Designing an antibody Fv against a thioredoxin family protein

The binder covers a patch of a thioredoxin family protein from Actinotalea fermentans that consists of a stretch of strand, nearby loops and the flanking helices. This surface mixes hydrophobic side chains with charges of both signs.

Target sequence: MGSDGRVVLYVRAGCHLCATGREVVAGVTEELGVPFNEVDIDVSPSTRSLFGELVPAVTVDGVLVDHWRIDPMRLRRALAGSA

Starting Fv: VH: QVQLQESGPGLVAPSQSLSITCTVSGFSLLIYRINWVRQPPGKGLEWLGMISPFGNTEYNSALKSRLSISKDNSKSQVFLKMNSLHTDDTARYYCARENRTGTFYWGQGTTVTVSS VL: DIVLTQSPASLSASVGETVTITCRASGNIDNYLAWYQQKQGKSPQLLVYYASSLADGVPSRFSGSGSGTQYSLKINSLQPDDFGSYYCQHTSSPYTFGGGTKLEIK

In silico complex, binder last:
Amino acid sequence: MGSDGRVVLYVRAGCHLCATGREVVAGVTEELGVPFNEVDIDVSPSTRSLFGELVPAVTVDGVLVDHWRIDPMRLRRALAGSA
Amino acid sequence: QVQLQESGPGLVAPSQSLSITCTVSGFSLLIYRINWVRQPPGKGLEWLGMISPFGNTEYNSALKSRLSISKDNSKSQVFLKMNSLHTDDTARYYCARENRTGTFYWGQGTTVTVSS
Amino acid sequence: DIVLTQSPASLSASVGETVTITCRASGNIDNYLAWYQQKQGKSPQLLVYYASSLADGVPSRFSGSGSGTQYSLKINSLQPDDFGSYYCQHTSSPYTFGGGTKLEIK
């Protein structure tokens, strides 16, 4: 299972949905044997600008897969389709 | 104030293509998904597909081969195209903003009649 | 895809009565279910989200309940304005809808 940090979860402090989004992303990535990176959007002006109203957001290979209420099936499909 | 307004052709012949434009205001297409739903006369609601803030699309699997959704963020417009129309495609077509809860805020809809 | 089976398809009731409409999912949907009201010639309007949370401005005589695969919308003390069609929706992709329930005055 080759992985190079393809999955990125974007979050922000005080984000009510982010804990649930993290659980979903962690569950799917563990199931599939790949890592994910978590990024606090407020440490970078460009990331804050792009994701400021989308957190939690998950990307695979830079493509937004889902945001707010992250669907585990969408994430699974994105990781399978890239293979 | 959030608004979605659908504009379509009204009457279309079978085998031709349908194009509907959803013009939105009061919110950003860079933040909200837009969904398309149709309702045949006297019948229920059928989800057609959606387009995400970054332009990714998903479609109803039964209709996927005939559907295309795109948008122009600068014009605040979302486009639905459906090919190879049948009379069964006669319906009221809605665009809807997807709220954080996964629920929809609906436009008023536009009626499309597919008839010779 | 999740199939939502809504019951009954139509229902006649009098003002002041209490009615219950059900929505059964073909698989567990974890409360990702909404209820809409649609009046003749109008677009659907949100009543309930996440199975039991009332949308802003919806009267408290409406209530949603359920979990897993079984969900209900209850309307206490029916008012004249409550007659119309009701739809449940799975609020995750693909966004499937129940077949609808037409609530008519008796």
């Amino acid at each position: 299972m080759g992985s190079d940090g393809r999955v990125v979860l974007y979050v922000r402090a005080g984000c009510h949905l982010c804990a649930t989004g993290r659980e979903v992303v962690a569950g799917v990535t563990e199931e599939l044997g790949v890592p994910f990176n978590e990024v606090d959007i407020d440490v970078s002006p460009s990331t804050r600008s792009l994701f400021g109203e989308l957190v939690p957001a998950v990307t695979v290979d830079g493509v937004l897969v889902d945001h707010w209420r992250i669907d585990p099936m969408r994430l699974r499909r994105a990781l399978a389709g890239s293979a | 104030q959030v608004q979605l307004q659908e504009s379509g052709p009204g009457l279309v012949a079978p085998s031709q293509s349908l194009s509907i434009t959803c013009t939105v205001s009061g919110f950003s297409l860079l933040i909200y998904r837009i969904n398309w739903v149709r309702q045949p006369p006297g019948k229920g609601l059928e989800w057609l597909g959606m387009i995400s803030p970054f332009g990714n699309t998903e479609y109803n699997s039964a209709l996927k081969s005939r559907l295309s959704i795109s948008k122009d963020n600068s014009k605040s417009q979302v486009f639905l195209k459906m090919n190879s129309l049948h009379t069964d495609d006669t319906a009221r077509y809605y665009c809807a903003r997807e709220n954080r809860t996964g629920t929809f805020y609906w436009g008023q809809g536009t009626t499309v009649t597919v008839s010779s | 895809d999740i199939v939502l089976t809504q019951s009954p398809a139509s229902l006649s009731a009098s003002v002041g009565e209490t009615v219950t409409i059900t929505c059964r999912a073909s698989g567990n949907i974890d409360n990702y279910l909404a209820w809409y009201q649609q009046k003749q010639g109008k677009s659907p309007q949100l009543l309930v989200y996440y199975a039991s949370s009332l949308a802003d401005g919806v009267p408290s005589r409406f209530s949603g309940s359920g979990s897993g695969t079984q969900y209900s919308l209850k309307i206490n003390s029916l008012q004249p304005d409550d007659f119309g069609s009701y739809y449940c929706q799975h609020t995750s992709s693909p966004y499937t809808f129940g077949g609808g329930t037409k609530l008519e005055i008796k």

HC and LC mark the binder's heavy and light chains, and residues without either label belong to the target. Numbering runs sequentially along each chain rather than following an antibody scheme. All structures and binding effects here are computed, and none comes from a laboratory measurement.

At the start, the heavy chain lies over F51, E53, L54 and the segment from L64 to R69, and also reaches R74 and R77. The light chain meets R69, D71 and R74. Each mutant is built on, and compared with, the best design so far, called the working design.

1. LC P94L, in CDR-L3, is predicted to improve binding. The proline has no steady contact with the target, and the leucine only grazes R74 and R77 on a helix. Its neighbor LC S93 gains backbone and side-chain hydrogen bonds to D71, while HC T101 loses a backbone hydrogen bond to R69. Removing proline's rigid ring may let the loop settle against D71. The substitution enters the working design.

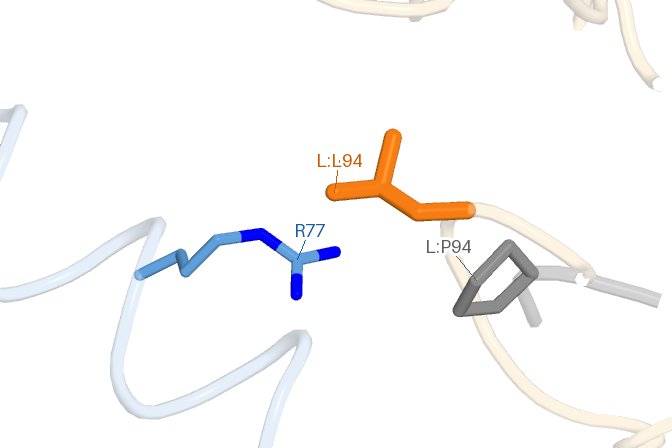
LC P94L is shown near R77, with the old side chain in gray, the new one in orange and the target in blue. Here and below, any dashes link polar atoms that lie close in one sampled model; some don't hold up in repeat predictions, and the text doesn't count them.

2. With HC R33H, in CDR-H1, the modelled interface deteriorates sharply. The arginine forms a salt bridge with D66 on the strand, despite lying near the like-charged R74. The histidine mutant cannot be placed on the target with confidence, so its contacts are unknown. Histidine is shorter and mostly neutral, and probably cannot sustain the pairing with D66. The arginine stays.

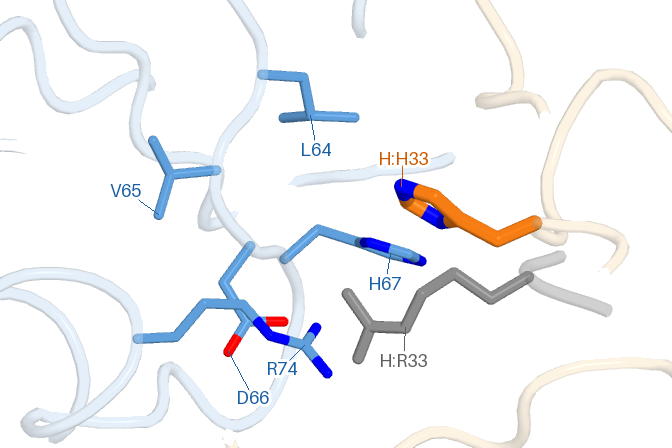
HC R33H is shown with L64, V65, D66, H67 and R74.

3. LC Y32Q, in CDR-L1, is favored by the calculation. Where the tyrosine only brushes the loop residue R69, glutamine forms a hydrogen bond with it. LC Y50 also comes to rest against R69, and the HC T101 backbone bond returns. A slimmer, flexible amide may fit this polar loop more easily than an aromatic ring does. The glutamine is carried forward.

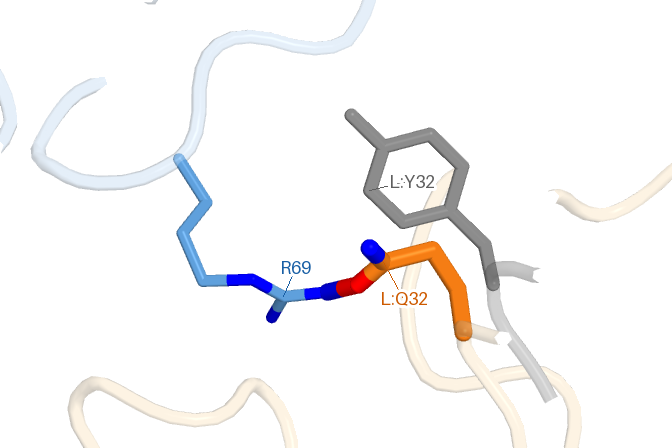
LC Y32Q is shown beside R69.

4. HC I31K in CDR-H1, combined with the reversion LC Q32Y, is computed to be strongly unfavorable. HC I31 lies against E53, L54 and W68, with a backbone hydrogen bond to H67. Lysine keeps most of this and adds a salt bridge with E53, but gives up L54. On the light chain, tyrosine replaces the hydrogen bond to R69 with simple contact, and LC Y50 loses its hold on R69. This mutant alone cannot divide the cost between the substitutions, and neither is kept.

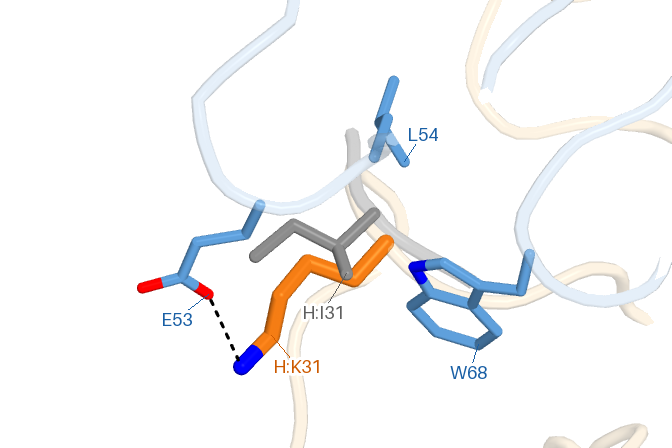
HC I31K is shown with E53, L54 and W68.

5. HC N99Y, in CDR-H3, is predicted to impair binding severely. The asparagine makes only glancing contact with W68, and the mutant yields no reliable model of the complex. The contacts do not explain so large an effect, although a bulky ring might crowd the loop or change its shape. The working design keeps its asparagine.

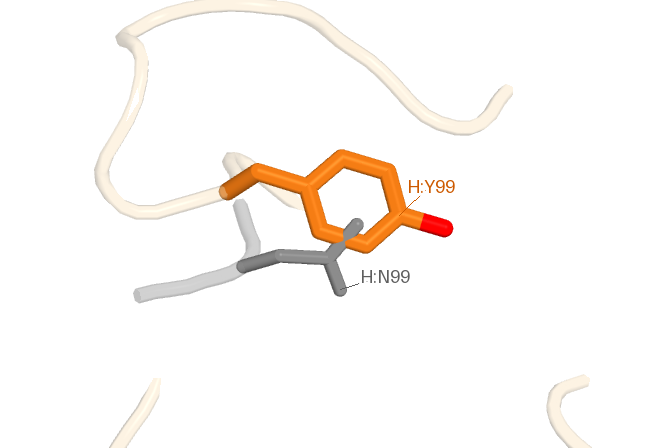
HC N99Y is shown with no target residue near enough to be drawn.

6. When HC R100V and HC T101Y are made together in CDR-H3, the modelled interaction gets much weaker. Valine still touches W68, as the arginine does, and gains a backbone hydrogen bond to R69. Tyrosine leans on R69 but loses the threonine's backbone bond to it, and the LC Y50 contact with R69 disappears. Either the shorter side chain by W68 or the added bulk by R69 could be responsible. Both substitutions are dropped.

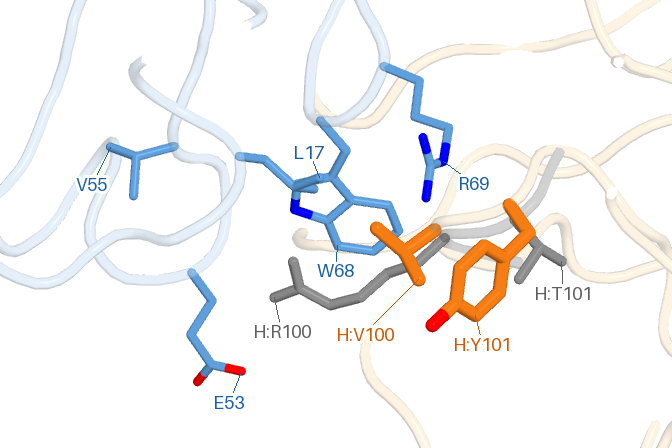
HC R100V and HC T101Y are shown with L17, E53, V55, W68 and R69.

7. HC R100L on its own is heavily disfavored by the calculation. Leucine keeps the contact with W68 and reaches L17 as well, while HC T101 loses its backbone bond to R69. That loss is an unlikely full explanation, since mutant 1 tolerates it. Both mutants lacking this arginine fare badly, which suggests that its long, flat-tipped, charged side chain suits the tryptophan ring in a way aliphatic residues do not. The arginine is retained.

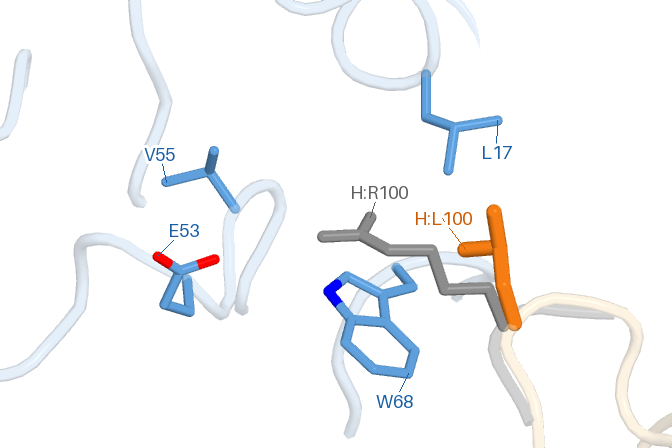
HC R100L is shown with L17, E53, V55 and W68.

8. LC S93K, in CDR-L3, is computed to be unfavorable. The serine's backbone and side-chain hydrogen bonds to D71 give way to contact between lysine and M73. No salt bridge with D71 forms in exchange, and the new positive charge sits near R74 and R77, where repulsion is a plausible cost. The lysine is not adopted.

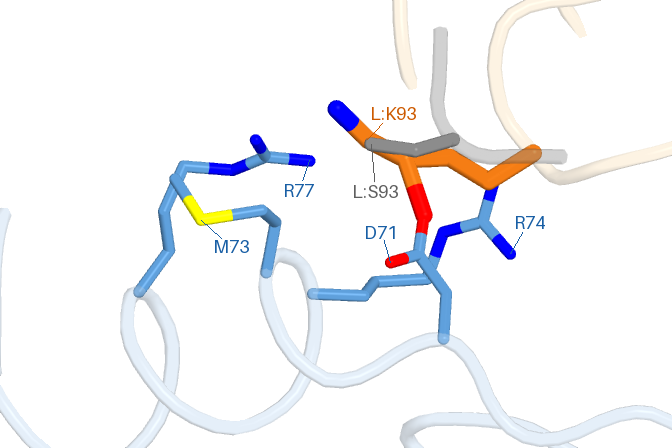
LC S93K is shown with D71, M73, R74 and R77.

9. HC Y32G, in CDR-H1, makes the modelled interface deteriorate greatly. The tyrosine ring rests against W68, and with glycine the position of the binder becomes uncertain. Removing the side chain probably strips support from the tryptophan and may also loosen the loop. The working design is unchanged.

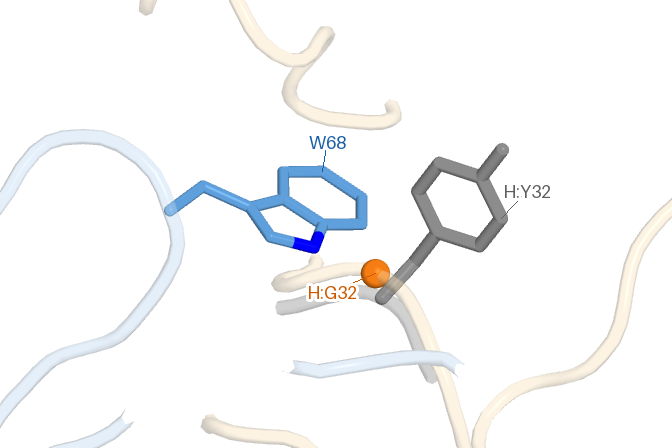
HC Y32G is shown next to W68.

10. HC I31K, this time alone, is predicted to impair binding. Lysine again forms a salt bridge with E53, keeps W68 and the backbone bond to H67, and loses L54. LC Y95 gains a hydrogen bond to R74. The new polar contacts apparently do not repay the loss of a hydrophobic side chain between L54 and W68. The setback is smaller than in mutant 4, consistent with the LC Q32Y reversion adding its own cost there. The isoleucine stays.

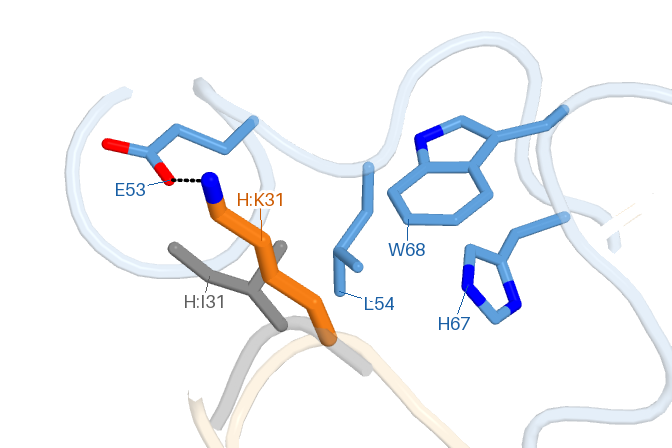
HC I31K is shown with E53, L54, H67 and W68.

11. For HC Y32S, the modelled interaction gets far weaker. Serine scarcely reaches W68, which the tyrosine contacts with its ring. Read alongside the glycine mutant, this suggests that the position needs a large side chain against the tryptophan, and that a hydroxyl alone is not enough. The tyrosine is kept.

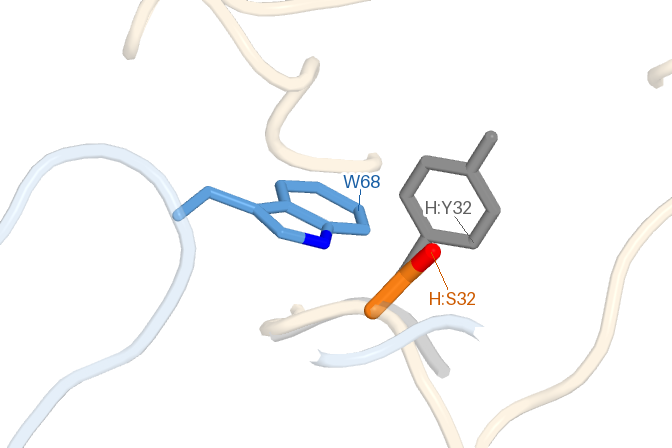
HC Y32S is shown next to W68.

12. HC S52Q, in CDR-H2, is computed to be favorable. Serine makes only marginal contact with L64, whereas the longer glutamine hydrogen bonds to the backbone of V65. Exposed backbone along a strand is a natural partner for an amide, so the extra reach probably helps. R74 also gains hydrogen bonds from LC Y95 and the LC S93 backbone, while the HC T101 bond to R69 is lost. This mutant becomes the working design.

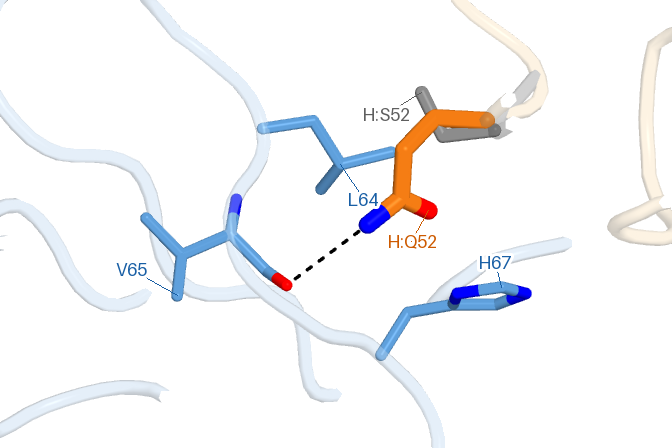
HC S52Q is shown with L64, V65 and H67.

13. The calculation disfavors LC Y95G, in CDR-L3. Tyrosine hydrogen bonds to R74, and glycine has no lasting contact with the target. The hydrogen bonds from LC S92 and LC S93 to D71 vanish too, suggesting that the tyrosine both engages the helix and steadies its own loop. It remains in place.

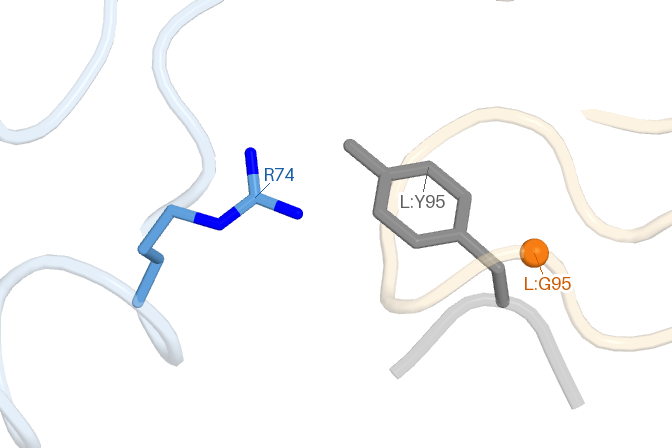
LC Y95G is shown near R74.

14. With HC I31L and LC S93L together, the modelled interface improves. HC L31 keeps E53, W68 and the backbone bond to H67, and adds L54, which the isoleucine does not steadily touch in the current working design. LC L93 trades the serine's hydrogen bonds to D71 and R74 for contact with M73, R74 and R77, while LC Y50 loses its hydrogen bond and close contact with R69. Unlike lysine, leucine can lie along methionine and the arginine stems without adding charge. Neither substitution is tested alone, so the gain belongs to the pair, and both are kept.

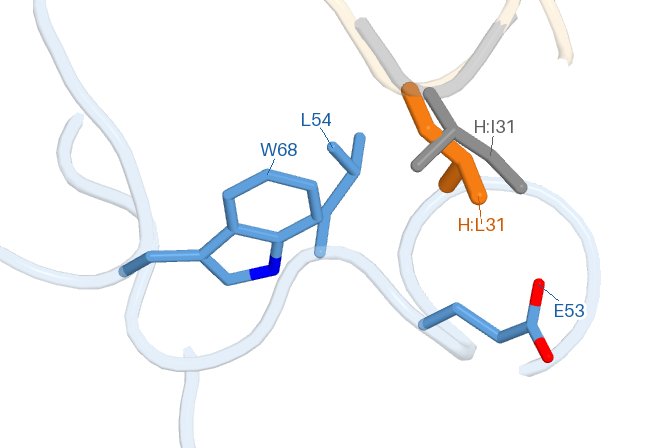
HC I31L is shown with E53, L54 and W68.

15. LC Y50Q, in CDR-L2, leaves predicted binding essentially unchanged. By now the tyrosine only skims R69, and glutamine makes no steady contact at all. The position seems peripheral in this arrangement, and the tyrosine stays.

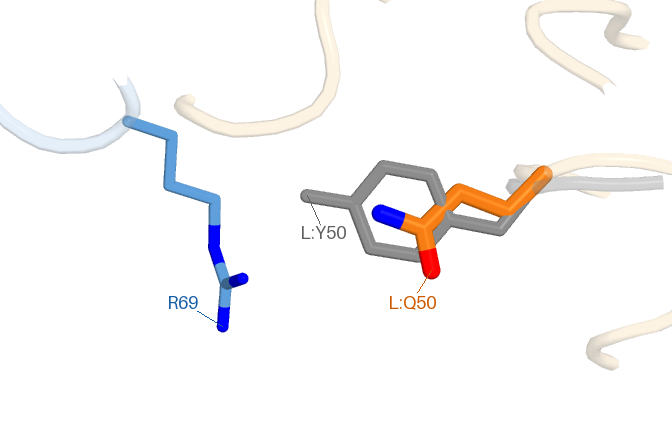
LC Y50Q is shown near R69.

The best design overall is mutant 14, which carries HC I31L, HC S52Q, LC Y32Q, LC S93L and LC P94L. It is predicted to bind far better than the starting Fv, and its interface is modelled with confidence.

Final Fv: VH: QVQLQESGPGLVAPSQSLSITCTVSGFSLLLYRINWVRQPPGKGLEWLGMIQPFGNTEYNSALKSRLSISKDNSKSQVFLKMNSLHTDDTARYYCARENRTGTFYWGQGTTVTVSS VL: DIVLTQSPASLSASVGETVTITCRASGNIDNQLAWYQQKQGKSPQLLVYYASSLADGVPSRFSGSGSGTQYSLKINSLQPDDFGSYYCQHTSLLYTFGGGTKLEIK

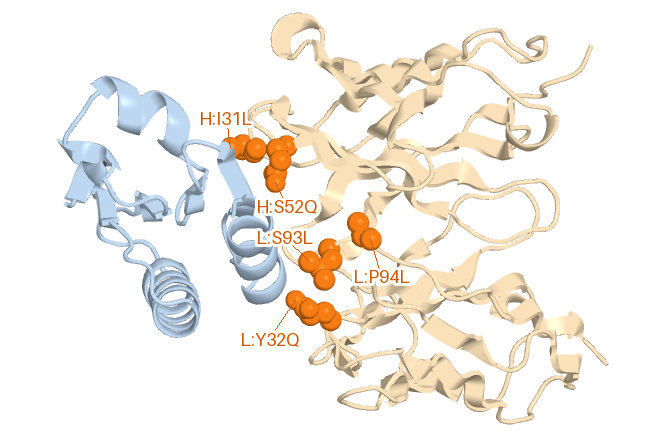
The final complex is shown with the target in pale blue, the binder in pale orange and the side chains that differ from the start as orange spheres.

Around W68, the predictions favor an aromatic ring at HC 32, arginine at HC 100 and an aliphatic side chain at HC 31 that also reaches L54. Along the strand, they favor arginine at HC 33 to pair with D66 and glutamine at HC 52 to reach the V65 backbone. HC P53, HC F54 and HC N56 cover the neighboring, largely hydrophobic surface, and HC E58 pairs with R74, although none of these positions is varied.

On the light chain, the predictions favor tyrosine at LC 95 for R74, leucine over proline at LC 94, and glutamine at LC 32, which in the final model has shifted from R69 to D71 and M73. Leucine at LC 93 fits against M73, R74 and R77, with the caveat that it is favored only as part of a pair. The calculations argue against lysine at HC 31 or LC 93, small residues at HC 32 or LC 95, histidine at HC 33, tyrosine at HC 99 and aliphatic replacements for HC R100.